Client: A tyrosine sits among hydrophobic strand residues on this target, the probable septum site-determining protein MinC of Lysinibacillus sphaericus. How does my 73-residue minibinder meet it?

Target: MKKQLVNMKGTKDGFVLRLDDQCAYSDLVEELKKKVLEGGIDGKVDVQLYLGYRYCTDEQIDELIHIVQETEQLIVASVQSEVLTVHESNQKMIESQQDTYLGVVRSGQILRSSGDIIIVGNVNPNGRVEAGGNVYVLGKLKGIVHAGVQGNKEAIIAASQFEATHIMIADQVEAMSDEHVKEINQAEMTCAFIGYDGRITYDQIHALKNIRPLLNVSKGGS

Starting binder: GYEIFEDIIKDEDGKEYKVRVKYPKGSALLLFLILLIIFDKDLLKEYIKEIKKLKSTQKAFEKVVELFLNKYN

The two are predicted to dock like this:
């Protein structure tokens, strides 16, 4: 009984080239070369390359596309797989550069993000927030906050009411004294950042325009 | 590209305004500023004032942010 490792199927939207996902990759490559050379299609035809549940590296996918397109009779219009690679999963997470949390970060709770985080709510005493990027709190920040945990010294912490007990940005740590809390607590809309002296510095949020020029709203996105 | 923030806000008389603001994808700062303006009563009053003046929730947002960030320059 002969197993077909490569199966081409016509659909209303074009052709799908189905690749066996359980055979050895080298066997798949050899059979794909044979199938493409058998040809029989005049003119150029778009195909979807379907990998099923086979994990393929980027180099392997490029090889498969090259083989299919070698006779210039087939054009790979898309590649579909039932699995994401670790690289593709990481890339999607990087492209989602912010997390938004609605609620209270409670005592003993740790809220973590690999990128920026916006908290709509309070961070209570002994609540902890750790972010790879910036931390923004719309509410009272009373607990422990660490921005730029992987070493980003450009990270900032901003809050509507800044009452944190411990402030960390990258490798800089500051434990807030009662005197610091009183001074900051009377200044709403406060941010913390690493200044030119390498120490954590506090200012009002409106100063960010001058401290981090890349945050300038008037330059707007595209 | 960009993301779109949409919400319904009310002035002190209960009149509703439909907010639609575009901001760069992944800009946590701009999203935070949008939320700050909507949740802070004084900034919200200024925002609604600019909406009435400029007839645009987008341009009003940009104006209020500009005024806020430039307040002490």
């Amino acid at each position: 009984m002969k197993k077909q490792l490569v199966n081409m199927k016509g659909t209303k939207d074009g052709f799908v080239l189905r690749l066996d996902d359980q055979c050895a990759y080298s066997d798949l490559v050899e059979e794909l070369k044979k199938k493409v050379l058998e040809g029989g299609i005049d003119g150029k035809v778009d195909v979807q390359l379907y990998l099923g549940y086979r994990y393929c590296t980027d180099e392997q996918i490029d090889e498969l596309i090259h083989i299919v397109q070698e006779t210039e009779q087939l054009i790979v219009a898309s590649v579909q797989s039932e699995v994401l690679t670790v690289h593709e999963s990481n890339q999607k997470m990087i492209e989602s550069q912010q997390d938004t949390y609605l609620g209270v970060v409670r005592s003993g709770q740790i809220l973590r993000s690999s990128g920026d985080i916006i908290i709509v709510g309070n961070v209570n005493p002994n609540g902890r927030v750790e972010a790879g990027g910036n931390v923004y709190v719309l509410g009272k920040l009373k607990g422990i906050v660490h921005a730029g945990v992987q070493g980003n010294k450009e990270a900032i912490i901003a809050a509507s009411q800044f009452e944190a007990t411990h402030i960390m940005i990258a490798d800089q740590v500051e434990a807030m004294s009662d005197e610091h809390v009183k001074e900051i607590n009377q200044a709403e809309m406060t941010c913390a950042f690493i200044g030119y002296d390498g120490r954590i510095t506090y200012d009002q949020i409106h100063a960010l325009k001058n401290i981090r020029p890349l945050l300038n709203v008037s330059k707007g996105g595209s | 590209g960009y993301e779109i923030f949409e919400d319904i806000i009310k002035d002190e008389d209960g009149k509703e305004y439909k907010v639609r603001v575009k901001y760069p994808k992944g800009s946590a700062l701009l999203l935070f500023l949008i939320l700050l303006i909507i949740f802070d009563k004084d900034l919200l009053k200024e925002y609604i004032k600019e909406i009435k003046k400029l007839k645009s929730t987008q341009k009003a947002f940009e104006k209020v942010v500009e005024l806020f960030l430039n307040k002490y320059n």

Consultant: That is target Tyr136, covered by Ala28, Leu29 and Phe32 of the binder's first helix. The binder's third helix rests against target Ile205, His206 and Lys209. All structures and outcomes here are computed predictions, not laboratory measurements. Each trial is compared with the template, the best design so far.

Client: What do Ala28→Ser and Leu69→Phe do in the binder?

Consultant: Together they are predicted to boost binding, and both enter the template. Ser28 gives up alanine's contact with target Ile118 but hydrogen-bonds to Asp116, a natural partner for a hydroxyl. Phe69, in the third helix, meets target His206 and Lys209 as leucine does, while binder Asn70 loses its hydrogen bond to Lys209. Neither mutation can be credited alone.

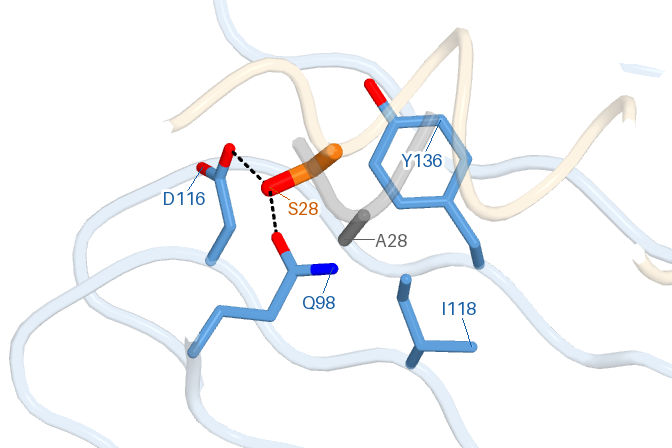
Ala28→Ser near target Asp116 and Tyr136, with the old side chain gray, the new one orange and target residues blue. In every panel, a dashed line is a polar contact in that particular model; only those that persist from model to model count as bonds in the text.

Client: And Phe32→Lys?

Consultant: Predicted binding is far weaker. Phenylalanine nestles among target Ile118, Tyr136, Val137, Leu138 and Ile205; with lysine, the binder has no reliable placement. Burying a charge in that greasy patch is probably too costly.

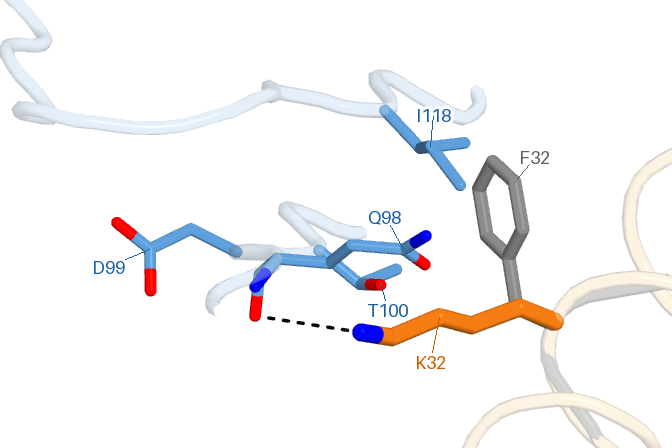
Phe32→Lys near target Thr100 and Ile118, with the old binder overlaid on the new pose.

Client: What about Glu3→Leu with Ser28→His?

Consultant: Predicted affinity is about level, so the template stands. Either residue at strand position 3 only grazes target Gln97. Although the binder shifts, His28 keeps the hydrogen bond to target Asp116 and reaches Ile118, suggesting that a larger polar group fits.

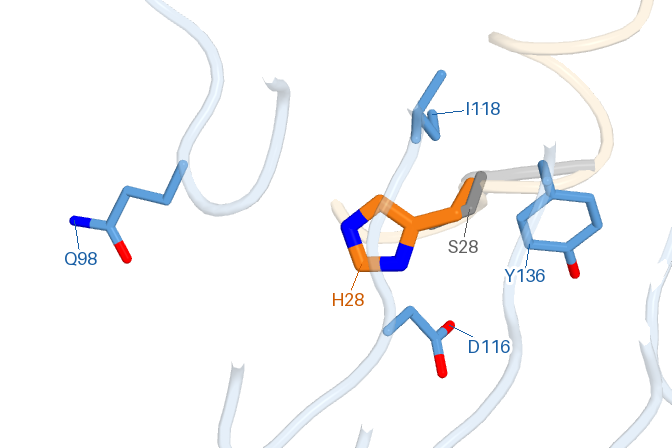
Ser28→His beside target Asp116, Ile118 and Tyr136.

Client: How does Asp40→Leu fare?

Consultant: It is inferior by the score. This loop residue trades target Met189 for target Tyr53 and Leu138. The binder moves, and its Leu36 and Tyr72 lose contact with target Leu138 and His206 respectively, which may outweigh the new packing.

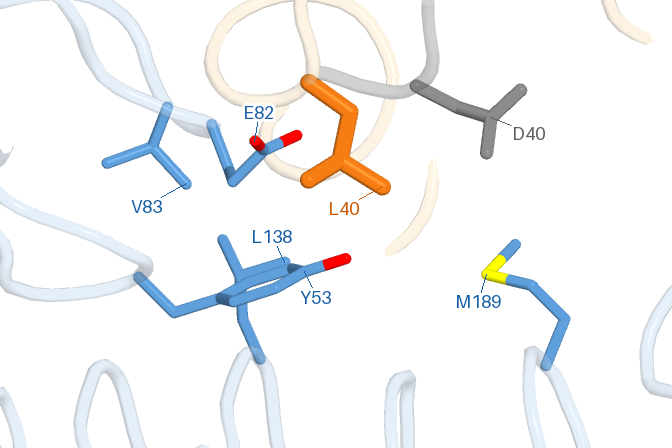
Asp40→Leu with target Tyr53, Leu138 and Met189.

Client: And Leu43→Val, in the second helix?

Consultant: Predicted affinity decreases. Leucine touches target Met189, whereas valine makes no lasting contact, and the binder resettles with its Asp40 also off Met189. Valine's shorter reach or poorer fit to helices could be responsible.

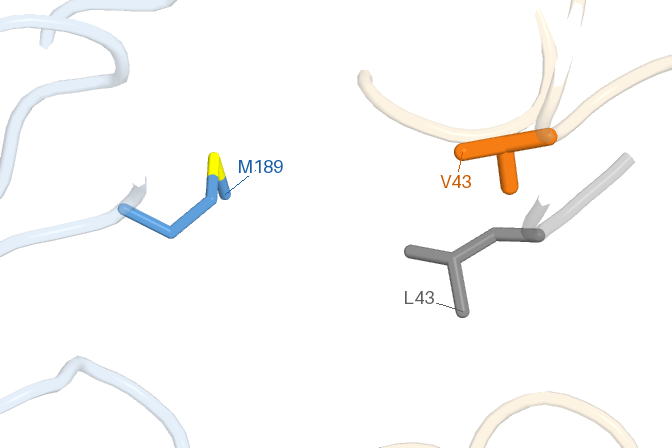
Leu43→Val near target Met189.

Client: What comes of Leu44→Lys?

Consultant: A predicted gain, and Lys44 joins the template. Neither side chain at this second-helix position steadily touches the target, and binder Leu31 loses target Gln98, so the contacts do not explain it.

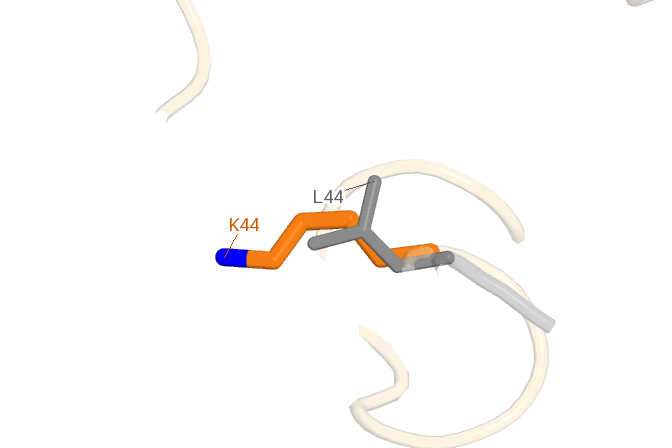
Leu44→Lys, with no target residue close enough to draw.

Client: What does Tyr72→Leu do?

Consultant: Predicted binding hardly changes, and tyrosine stays. From the third helix, it hydrogen-bonds to target Asp203 and lies against His206 and Ala207; leucine holds none of these. A new hydrogen bond from binder Asn73 to target His206 may compensate.

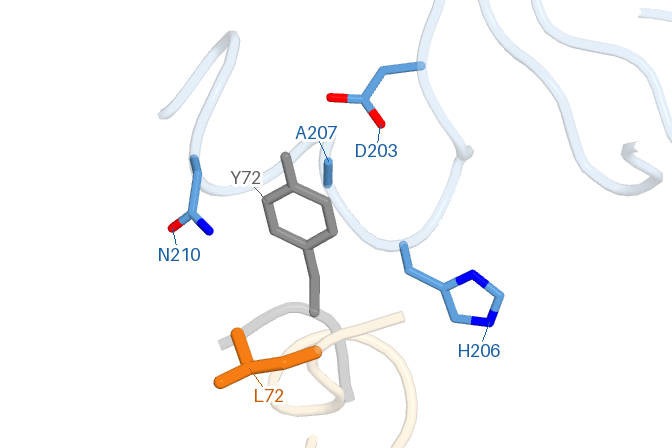
Tyr72→Leu with target Asp203, His206 and Ala207.

Client: Suppose Ser28→Lys comes with Phe32→Tyr?

Consultant: The pair is predicted to diminish binding greatly. No dependable arrangement replaces the serine's bond to target Asp116 and the phenylalanine's hydrophobic seat. A long lysine or a buried hydroxyl could be at fault, but this trial cannot separate them.

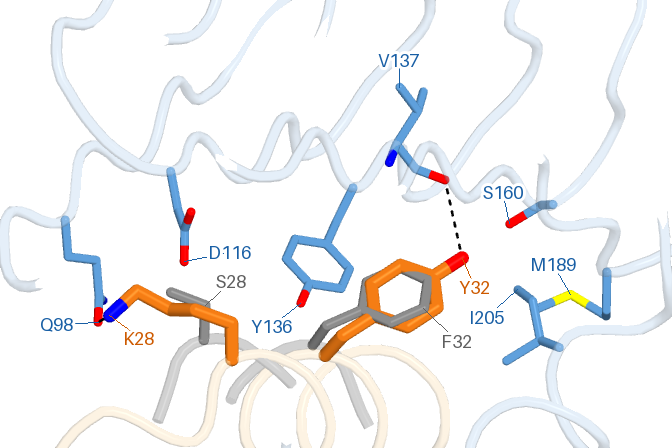
Ser28→Lys and Phe32→Tyr with target Asp116, Tyr136 and Ile205.

Client: And Ser28→Leu?

Consultant: That is a large predicted loss. Leucine touches more of the target, adding Ile117 and Ile118, but its side chain cannot hydrogen-bond to Asp116, and binder Phe32 loses Ile118. Since histidine appears tolerated, the likely trouble is nonpolar bulk against a carboxylate rather than size alone.

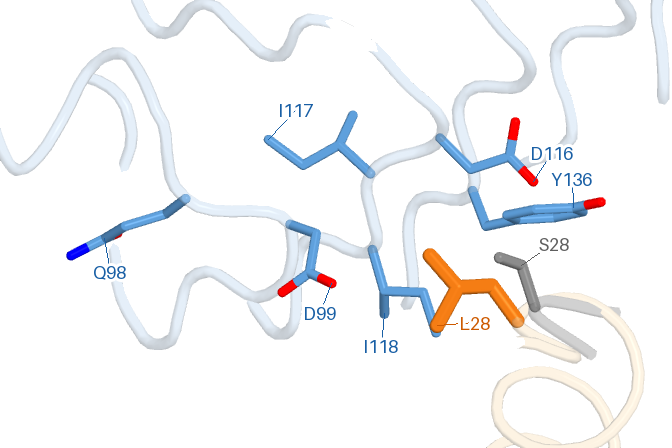
Ser28→Leu beside target Asp116, Ile117, Ile118 and Tyr136.

Client: How about Phe39→Asn with Tyr47→Phe?

Consultant: They are about even with the template by the score, and are not kept. Asn39, in the first helix, still touches target Leu138, so that contact seems not to need a ring. Position 47, in the second helix, has no steady target partner either way.

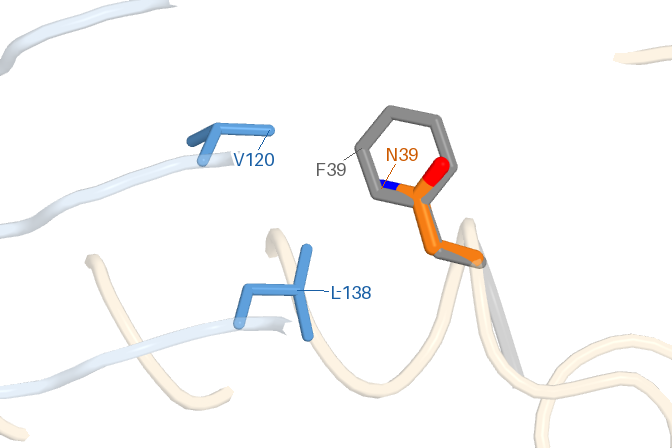
Phe39→Asn near target Val120 and Leu138.

Client: What follows from Asn73→Ser?

Consultant: Predicted affinity is essentially unchanged, as is the template. The binder's terminal residue loses its hydrogen bond to target Asn210. Such a bond may be worth little at a chain end, or new contacts elsewhere may offset it.

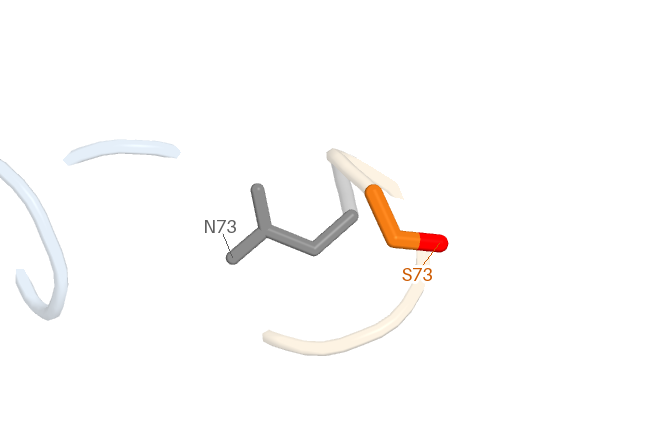
Asn73→Ser, with the old binder overlaid on the new pose and no target residue near enough to draw.

Client: And Gly26→Phe?

Consultant: Predicted affinity decreases sharply. This loop glycine just brushes target Gln98 and Lys219, and with phenylalanine the binder finds no convincing position. The loop may need glycine's compactness or backbone freedom.

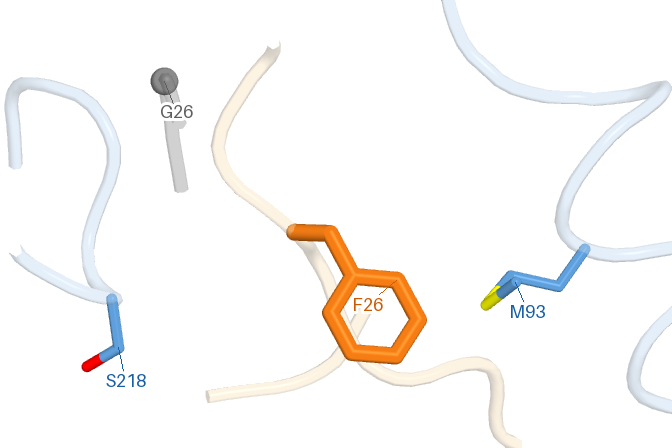
Gly26→Phe near target Met93 and Ser218, with the old binder overlaid on the new pose.

Client: What about its neighbour, Lys25→Gln?

Consultant: Predicted binding is slightly stronger, so Gln25 enters the template. A backbone hydrogen bond to target Ser218 fades to a light touch, while binder Leu31 gains target Gln97. That exchange offers no clear explanation.

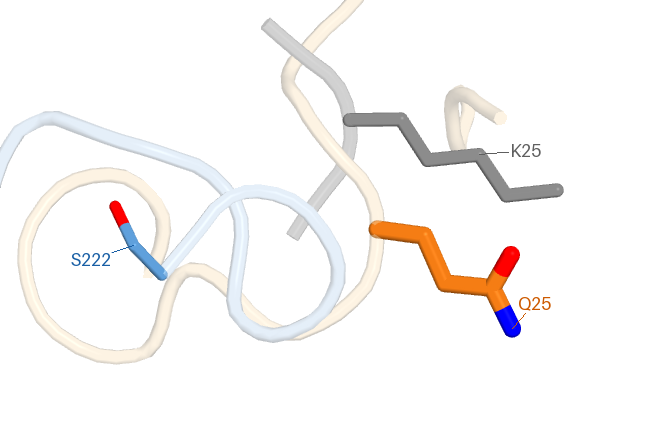
Lys25→Gln near target Ser222.

Client: How does Asp40→Met compare?

Consultant: It is far inferior by the score. Aspartate here only skims target Met189; methionine lies against Leu138 and Ser160. The binder shifts, its Lys71 losing target His206 and its Tyr72 losing Ala207. As with leucine, a hydrophobic group here may draw the binder out of register.

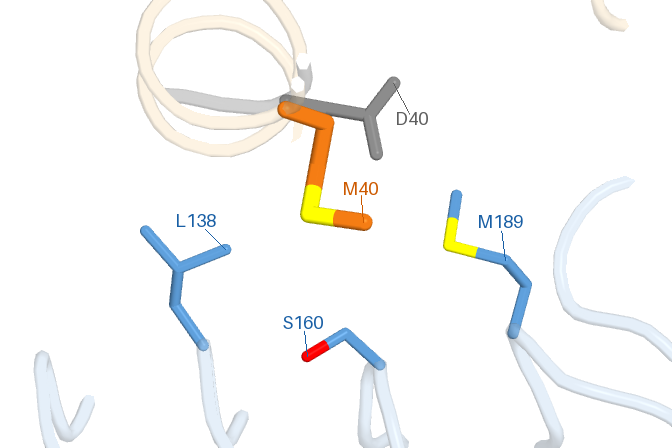
Asp40→Met with target Leu138, Ser160 and Met189.

Client: And Gln25→Asn?

Consultant: There is no appreciable predicted gain or loss, so glutamine remains. Its faint contact with target Ser218 gives way to a backbone hydrogen bond with Gly220. Other contacts come and go, perhaps cancelling out.

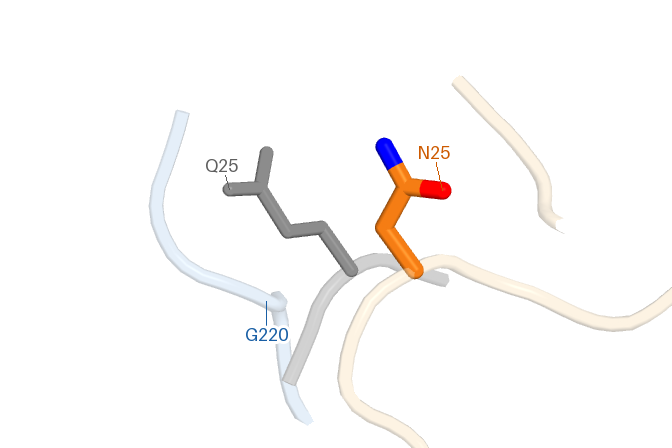
Gln25→Asn near target Gly220.

Client: What happens with Asp7→Thr plus Phe39→Asn?

Consultant: Predicted binding stays about the same, and neither is adopted. Strand position 7 loses a marginal contact with target Asn90. In a shifted pose, Asn39 keeps target Leu138 but not Val120, again suggesting a tolerant position.

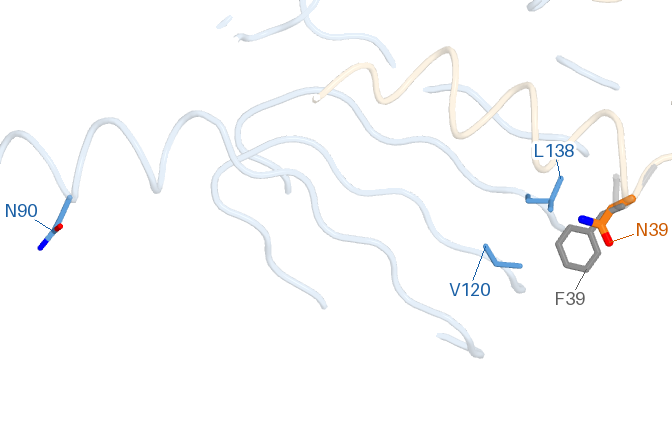
Phe39→Asn with target Asn90, Val120 and Leu138.

Client: And Gly26→Gln?

Consultant: This mutation is predicted to diminish binding. Glycine has no steady partner in this template, while glutamine hydrogen-bonds to target Gln97. However, binder Pro24, Leu31 and Leu36 lose target Ser218, Gln97 and Leu138 respectively. Taken with the phenylalanine trial, this suggests that a side chain here disturbs the fit.

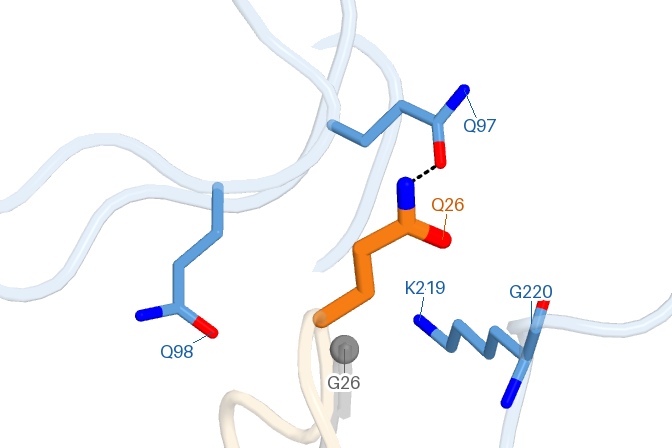
Gly26→Gln beside target Gln97 and Gln98.

Client: What does Tyr72→Leu do on the present template?

Consultant: Here it brings a predicted loss. Leucine keeps tyrosine's contacts with target His206 and Ala207, but binder Phe69 loses His206 and binder Leu31 loses target Gln97. Phe69 also loses that contact in the earlier, neutral trial, so the cause is uncertain and may depend on context.

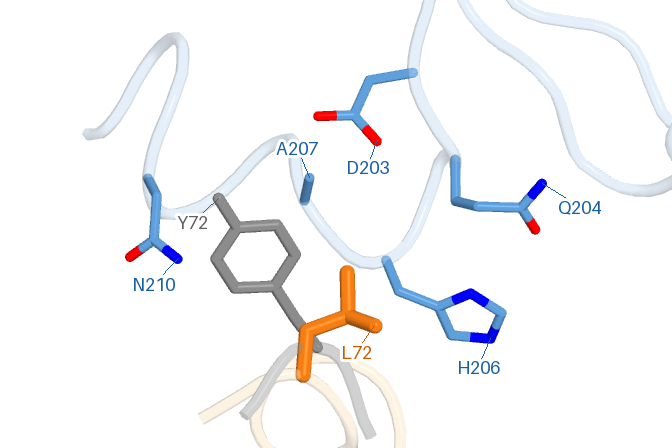
Tyr72→Leu near target His206, Ala207 and Asn210.

Client: Which design is best overall?

Consultant: The one carrying Lys25→Gln, Ala28→Ser, Leu44→Lys and Leu69→Phe. Its predicted binding is far stronger than the starting design's, with moderate confidence in the modelled interface.

Final binder: GYEIFEDIIKDEDGKEYKVRVKYPQGSSLLLFLILLIIFDKDLKKEYIKEIKKLKSTQKAFEKVVELFFNKYN

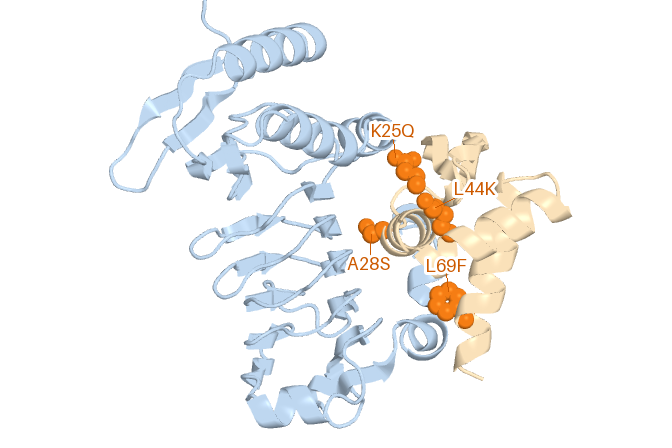
The final complex, with the target pale blue, the binder pale orange and the mutated side chains as orange spheres.

Client: So what does this target want from a binder?

Consultant: The predictions favor a hydrophobic helix face, with binder Phe32 among target Ile118, Tyr136, Leu138 and Ile205, flanked by binder Leu29, Leu31 and Leu36. At its edge, they favor a hydrogen-bonding residue such as Ser28 facing target Asp116. Binder Phe68, Phe69 and Tyr72 form an aromatic patch around target His206, though the separate benefits of Ser28 and Phe69 over the starting residues are unresolved.

They also favor keeping binder Gly26, Asp40 and Leu43, with lysine at 44 and, slightly, glutamine at 25, while positions 39 and 73 look permissive. They disfavor lysine at 32, leucine at 28, larger residues at 26 and hydrophobic ones at 40, even where the new side chain touches more of the target.